# Mutations in a minibinder against a Myxococcota VOC domain-containing protein

The target is a VOC domain-containing protein from Myxococcota, or possibly one domain of it.

Target sequence: MRNAPGSRALFLNLPVADLEATKAFFGGLGFDFEPRFTDARAAAMILNEGAWVMLLKREFFKTFTPRSLCETSAAVEALIAFEVGSRAEVDALTETAVAQGGQEARPPMEHGSFMYSRSFFDLDGHQWEVLYTDHEGLAGEQGAGSEDRP

Starting binder sequence: GVEIEALEISSDSAVVRITSEEGTETVRVFAEELAEIMSGVEEFTINVSEELKPIYLRMALPFFLKLFKLLEARGYEVIVTHTDDGVVIEVKKQ

This is the structural model for those sequences.
Amino acid sequence: MRNAPGSRALFLNLPVADLEATKAFFGGLGFDFEPRFTDARAAAMILNEGAWVMLLKREFFKTFTPRSLCETSAAVEALIAFEVGSRAEVDALTETAVAQGGQEARPPMEHGSFMYSRSFFDLDGHQWEVLYTDHEGLAGEQGAGSEDRP
Amino acid sequence: GVEIEALEISSDSAVVRITSEEGTETVRVFAEELAEIMSGVEEFTINVSEELKPIYLRMALPFFLKLFKLLEARGYEVIVTHTDDGVVIEVKKQ
Repeated sequence: MRNAPGSRALFLNLPVADLEATKAFFGGLGFDFEPRFTDARAAAMILNEGAWVMLLKREFFKTFTPRSLCETSAAVEALIAFEVGSRAEVDALTETAVAQGGQEARPPMEHGSFMYSRSFFDLDGHQWEVLYTDHEGLAGEQGAGSEDRP
Repeated sequence: GVEIEALEISSDSAVVRITSEEGTETVRVFAEELAEIMSGVEEFTINVSEELKPIYLRMALPFFLKLFKLLEARGYEVIVTHTDDGVVIEVKKQ
């Protein structure tokens, strides 16, 4: 069964001002690119096997919509979240993004001992959130009341 | 050789015109079907016109990535060249 409802791939398209700078920014965060789908106007960034970000020069992006692009210096169009494997990785990625010219968007956020996130604006003002969920900790939180007895 | 021209491309399928010594055929295919159709061919090209290149770069990635993986699993080498006239995908048995 092809294209079953639960197997839909995501291709997020984002407009960028300077494609080479953006490729360097996300490459520095450890993201990979697929050169077979890259030219002077576009780059295909891999989030995972079912999720991709297509980084498009603004003029190319504009050819796909009759609407104006969001002015990200004053507005946010979306919050793009992805998971990483540890709290340390959340910190490392966010701090690297800031060191490369991004801006931290909000203070670090925690929910219990099992969720941790930080967020940044990239070079084009698109807002990203890096999060860690301790799935073992989350399961333990749900059962903590029953596990407290002597 | 065999020449394939992409006439329409979507995320899961393409309409292709396949030209060989035996003639020309136009068919809608999923990536699996195209890989199977071509499985006995030593080398061929897939051409994407400049007019369709924006679709290739933006929307057709799932179809072509799947096709490339399937061809590589069958022992083909896949080389993609971006030109002023479009995209040329050369496929050769190793």

All structures and binding effects described here, however plausible, are computed predictions rather than measurements.

## The binder's helices and strand 5

Round 1 makes the mutation Y56R in binder helix 2, and predicted affinity is lower. The original Tyr56 hydrogen bonds to the backbone of target Arg36 and rests against target Phe37, whereas the variant cannot be placed reliably on the target. Arginine probably fits poorly because it removes the aromatic ring and brings a positive charge near Arg36. The starting sequence remains the working design.

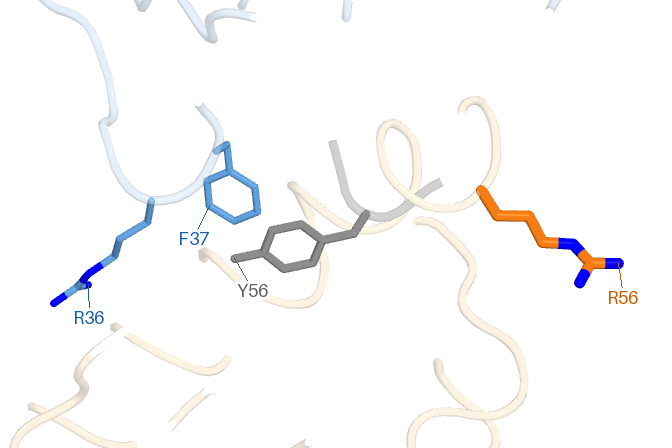
Y56R laid onto the earlier design's pose beside target Arg36 and Phe37, with the old side chain gray, the new one orange and target residues blue. Each close-up shows one of several predicted models, with close polar atoms joined by dashes; the discussion ignores those that don't recur across predictions.

In round 2, L61I in helix 3 is predicted to bind better. Binder Leu61 contacts a hydrophobic patch of target Phe11, Phe37, Trp52 and Met54, and isoleucine keeps all of these but Trp52. Its branch lies closer to the backbone and may suit the shape of the patch, although the contacts alone do not explain the gain. L61I enters the working design.

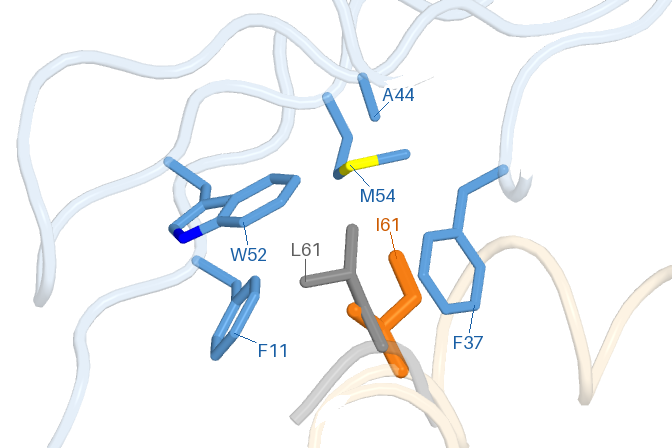
L61I among target Phe11, Phe37, Ala44, Trp52 and Met54.

Round 3 tests V80N in strand 5, which lowers predicted affinity. Both side chains lie against target Arg36, but binder Val78 loses its backbone hydrogen bond to that arginine, and binder His82 loses its packing with target Asp39. Asparagine is polar and less suited to a strand than valine, so it may unsettle this stretch. Val80 stays.

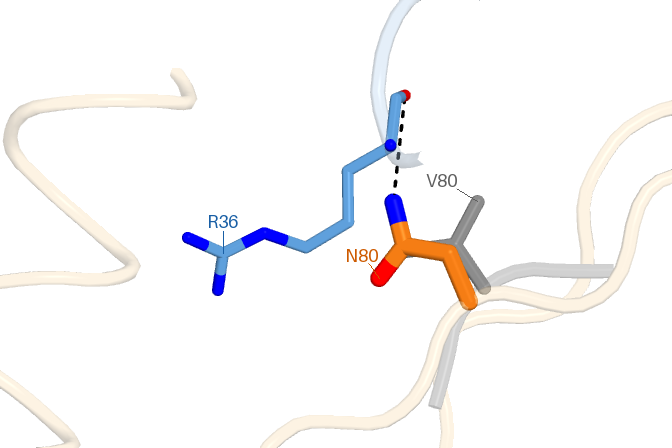
V80N next to target Arg36.

With E72M in helix 3, the round 4 variant is predicted to bind worse. Binder Glu72 forms a salt bridge with target Arg36, which the uncharged methionine only grazes. Losing the charge pair is the likely cost, and the glutamate is retained.

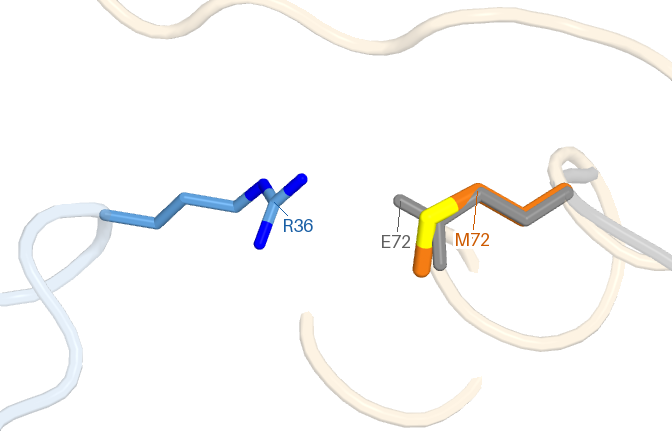
E72M and target Arg36.

Round 5 combines Y56R, E72D and V78I, and predicted affinity is far lower. The original residues all engage target Arg36: Tyr56 bonds to its backbone, Glu72 pairs with its charge, and Val78 offers a backbone hydrogen bond from strand 5. No dependable binding arrangement emerges for the variant. Y56R is already unfavorable alone, and the shorter aspartate may reach Arg36 less easily, but the effects cannot be separated. None is kept.

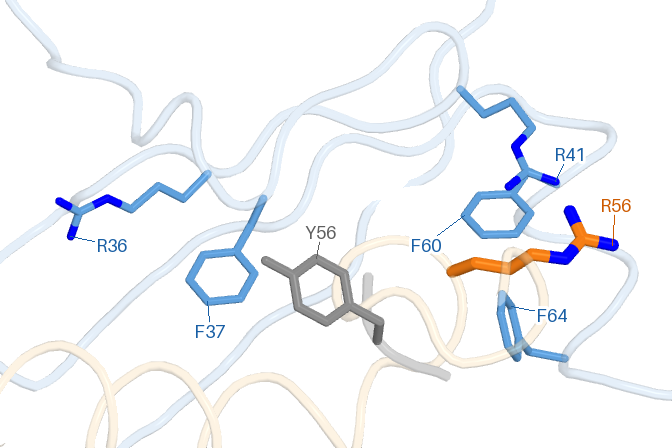
Y56R laid onto the earlier design's pose, with target Arg36, Phe37, Arg41, Phe60 and Phe64.

Round 6 introduces K53Y, M59T and Q94V, leaving predicted affinity about the same. In helix 2, binder Lys53 forms a salt bridge with target Asp39. Tyrosine instead hydrogen bonds to Asp39 and leans on target Arg41 and Phe60, while binder His82 also gains a hydrogen bond to Asp39. In the binder's loops, Thr59 just brushes target Phe11, and position 94 has no lasting contact either way. The new interactions may simply offset the lost charge pair, and the working design is unchanged.

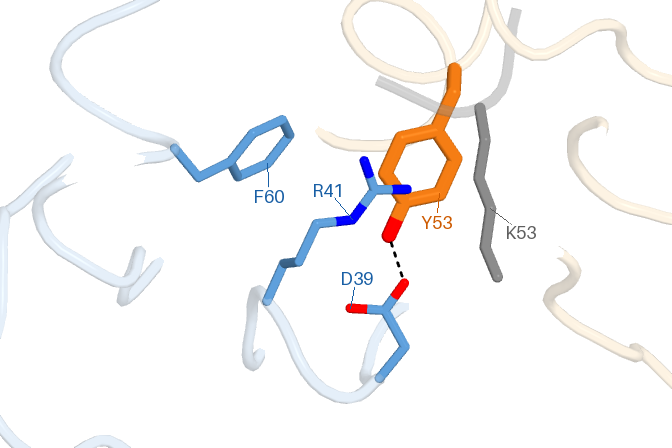
K53Y with target Asp39, Arg41 and Phe60.

The round 7 variant, carrying I61Y, F68V and V80W, is predicted to bind far worse. Beforehand, binder Ile61 sits on target Phe11, Phe37 and Met54, binder Phe68 in helix 3 covers target Arg36 and Phe37, and binder Val80 touches Arg36. Afterward, the binder's placement is uncertain. Large rings at 61 and 80 could crowd the interface while valine at 68 leaves a gap, though no single cause is isolated. The set is discarded.

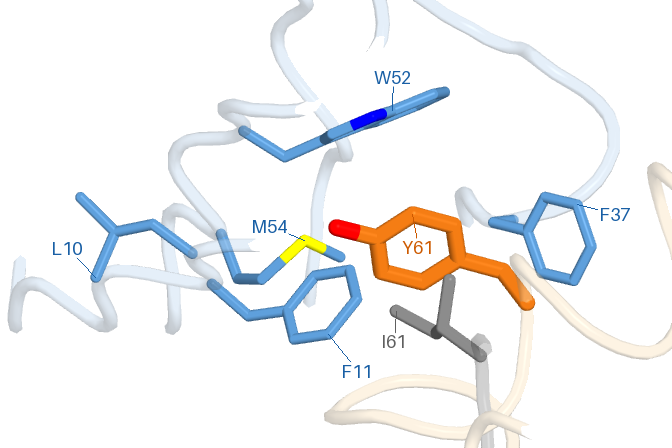
I61Y among target Leu10, Phe11, Phe37, Trp52 and Met54.

## Binder helix 2 and the loop that follows it

Round 8 makes R58H in the loop between helices 2 and 3, and predicted affinity is far higher. Binder Arg58 lies against target Asn13 and Phe64, while histidine touches only the phenylalanine. A compact, mostly neutral ring may suit this aromatic surface better than a long, charged chain, but no new contact accounts for so large a gain. His58 is carried forward.

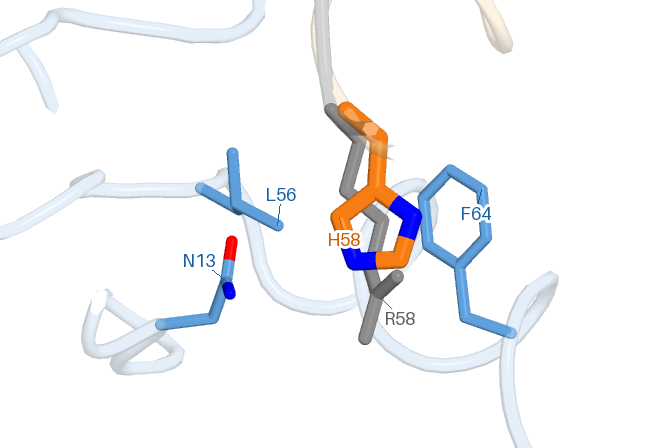
R58H near target Asn13, Leu56 and Phe64.

Y56K, in round 9, sharply lowers predicted affinity. Binder Tyr56 bonds to the backbone of target Arg36 and packs with target Phe37, and with lysine in its place the complex cannot be modelled with confidence. As with arginine, a flexible, positive side chain appears unable to replace a ring that both packs and hydrogen bonds. Tyr56 stays.

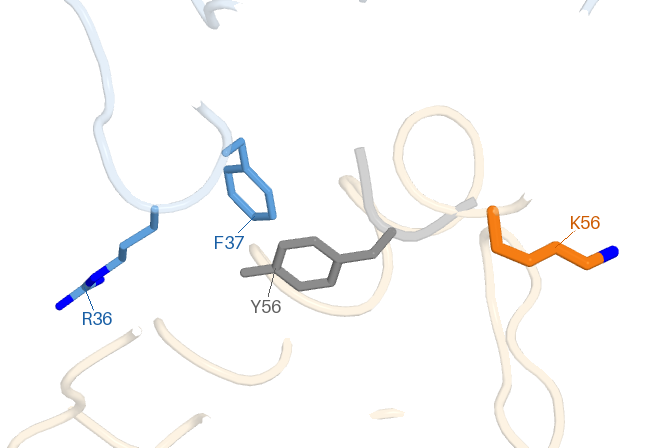
Y56K laid onto the earlier design's pose beside target Arg36 and Phe37.

Round 10 brings N47T, I55D and M59Y together, and the variant is predicted to bind better. Binder positions 47, in strand 4, and 55, in helix 2, have no persistent target contact before or after. Met59 has none either, but Tyr59 reaches target Phe64, and binder His82 gains packing with target Thr38. The added aromatic contact is a plausible contributor, although M59Y is not tested alone. All three mutations join the working design.

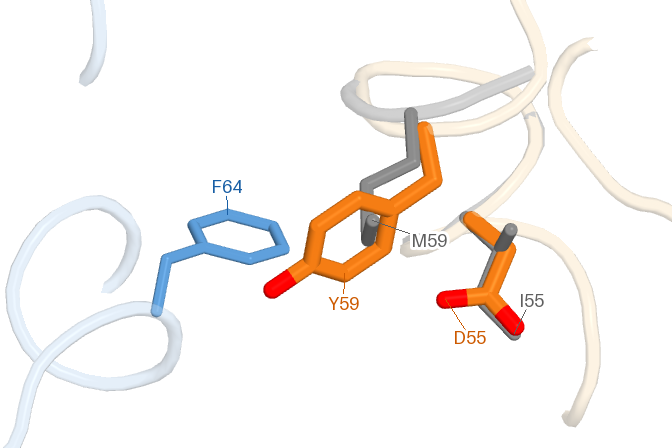
M59Y and I55D with target Phe64.

## Binder loops at positions 30 and 84

In round 11, F30D leaves predicted affinity essentially unchanged. Neither phenylalanine nor aspartate at this binder loop position engages the target steadily, which probably explains why such a drastic change in chemistry matters so little. The mutation is not adopted.

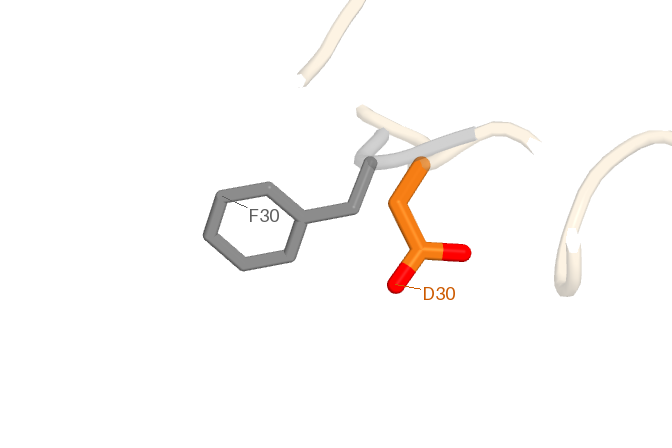
F30D, with no target residue close enough to be drawn.

Round 12 tries D84E, which is predicted to bind about as well as the working design. The mutation lengthens a binder loop side chain and preserves its charge, and neither version holds a contact with the target. Asp84 remains.

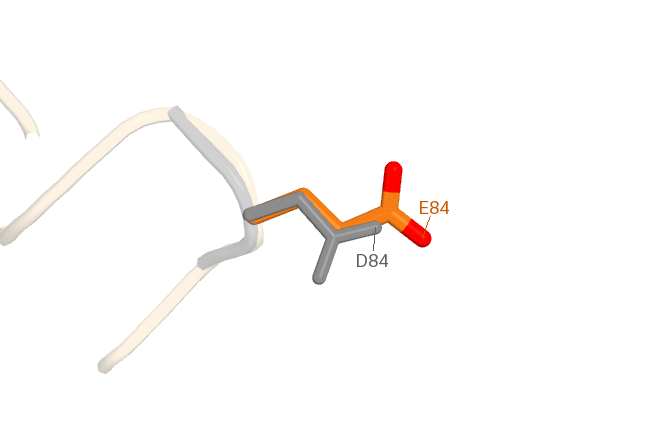
D84E, with no target residue near enough to show.

## The binder's helices and neighboring positions

Predicted affinity is far lower in round 13, which combines L57F, H58Y and Y59L. In helix 2, binder Leu57 contacts target Phe37 and Phe60, and phenylalanine extends this to target Thr38, Asp39 and Ala42. Binder Tyr58 keeps target Phe64 and adds target Asn13, while Leu59 gives up the tyrosine's contact with that phenylalanine.

Elsewhere, binder Lys53 stops packing with target Asp39, and binder His82 loses its hydrogen bond to the backbone of target Pro35 and its packing with target Thr38. The larger rings touch more of the target but may displace their neighbors, and each mutation's share is unknown. All are dropped.

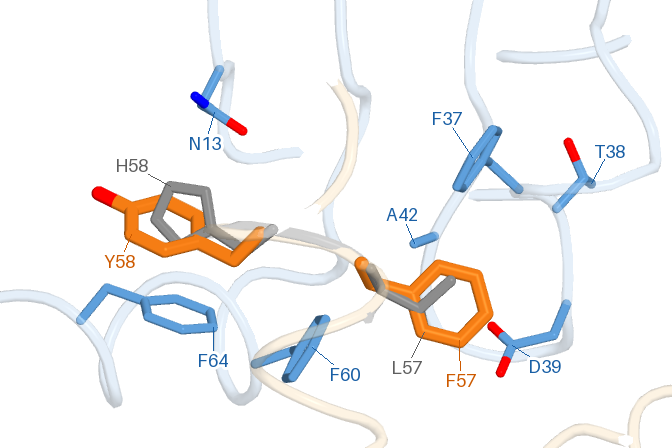
L57F and H58Y with target Asn13, Phe37, Thr38, Asp39, Ala42, Phe60 and Phe64.

Round 14 applies K53P, L57F and H82Y, and this variant is predicted to bind far worse. Binder Pro53 loses the lysine's salt bridge to target Asp39, and binder Phe57 touches target Phe37 but no longer Phe60. Binder His82 hydrogen bonds to the backbone of target Pro35, Arg36 and Thr38. Tyrosine keeps only the bond to Arg36, and lies against target Arg36, Phe37 and Asp39.

The binder also shifts, so that its Asp55, His58 and Tyr59 newly meet target Phe64, Met54 and Asn13, respectively. Binder Glu50 loses its salt bridge to target Arg41, and binder Tyr56 lets go of target Arg36 and Phe37. The new contacts apparently fail to repay these losses, which cannot be assigned to one mutation. The working design stands.

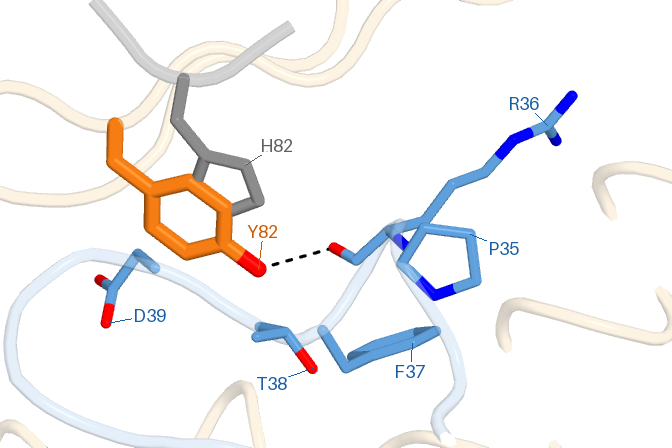
H82Y beside target Pro35, Arg36, Phe37, Thr38 and Asp39.

P62L in helix 3 gives much lower predicted affinity in round 15. Proline and leucine both contact target Phe11, but binder Val78 loses its backbone hydrogen bond to target Arg36, and binder His82 no longer packs with target Thr38. The compact, rigid proline may position the helix so that strand 5 can also meet the target. Pro62 is retained.

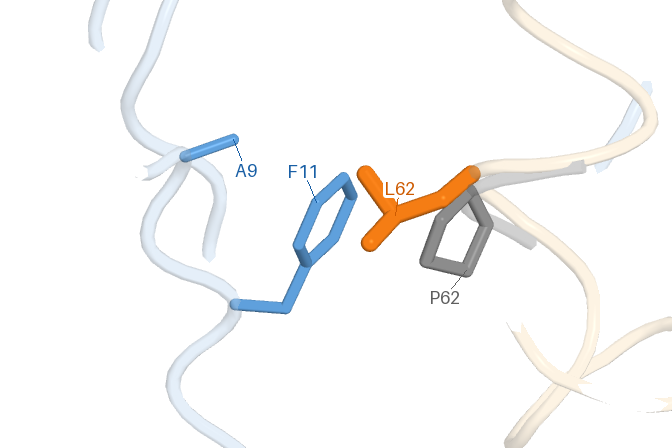
P62L near target Ala9 and Phe11.

Round 16 makes I37L in binder helix 1, with no appreciable change in predicted affinity. The two side chains are similarly hydrophobic, and neither makes sustained contact with the target. The working design keeps isoleucine.

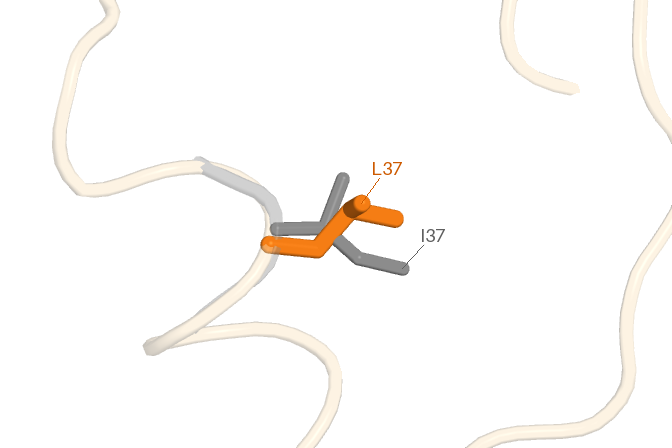
I37L, with no target residue within drawing range.

In round 17, L57V is predicted to bind far worse. Binder Leu57 spans target Phe37 and Phe60, whereas valine keeps Phe60 and trades Phe37 for target Ala42. The salt bridge from binder Glu50 to target Arg41 disappears, as does the packing of binder His82 with target Thr38. Valine may be too short to span the two rings, and since both variants with phenylalanine here also fare poorly, leucine's shape may matter as much as its hydrophobicity. Leu57 stays.

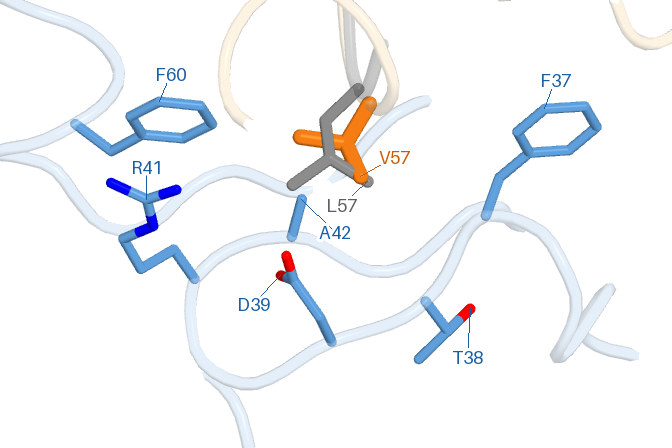
L57V among target Phe37, Thr38, Asp39, Arg41, Ala42 and Phe60.

## The interface as a whole

The best design is the one from round 10, which carries N47T, I55D, R58H, M59Y and L61I. It is predicted to bind far better than the starting design, and its interface is modelled with confidence.

Final binder sequence: GVEIEALEISSDSAVVRITSEEGTETVRVFAEELAEIMSGVEEFTITVSEELKPDYLHYAIPFFLKLFKLLEARGYEVIVTHTDDGVVIEVKKQ

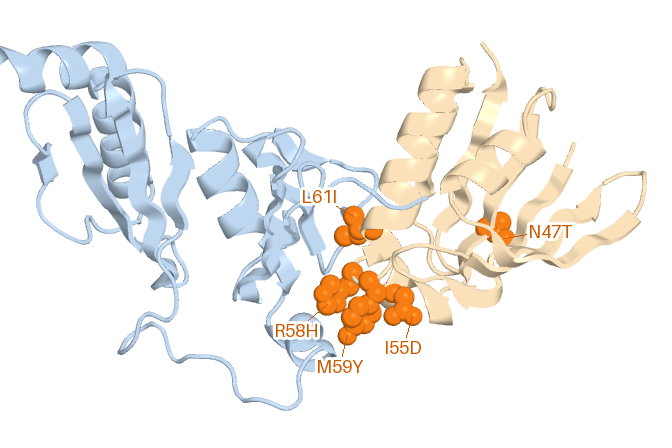
The whole final complex, with the target pale blue, the binder pale orange and side chains that differ from the start as orange spheres.

The predictions favor closely fitting hydrophobic side chains over target Phe11, Phe37, Trp52, Met54 and Phe60. The binder supplies Pro54, Leu57, Ile61, Pro62, Phe64, Leu65 and Phe68, and single mutations support leucine at 57, isoleucine at 61 and proline at 62. Against the target's own Phe64, they favor histidine at binder position 58 and, less certainly, tyrosine at 59.

Along the target loop from Pro35 to Arg41, the favored design provides charge partners and hydrogen bonds. Binder Glu72, Lys53 and Glu50 pair with target Arg36, Asp39 and Arg41, respectively, although a variant with tyrosine at 53 performs comparably. Binder Tyr56 and His82 bond to the loop's backbone, while binder Val78 and Val80 help hold target Arg36.

The predictions argue against a positive side chain at binder position 56, asparagine at 80, loss of the acid at 72, valine at 57 and leucine at 62. Larger aromatics at 57, 58, 61, 80 and 82 are also suspect, though they are tested only in combinations. The mutations at 30, 37 and 84, which lack stable target contacts, make little predicted difference.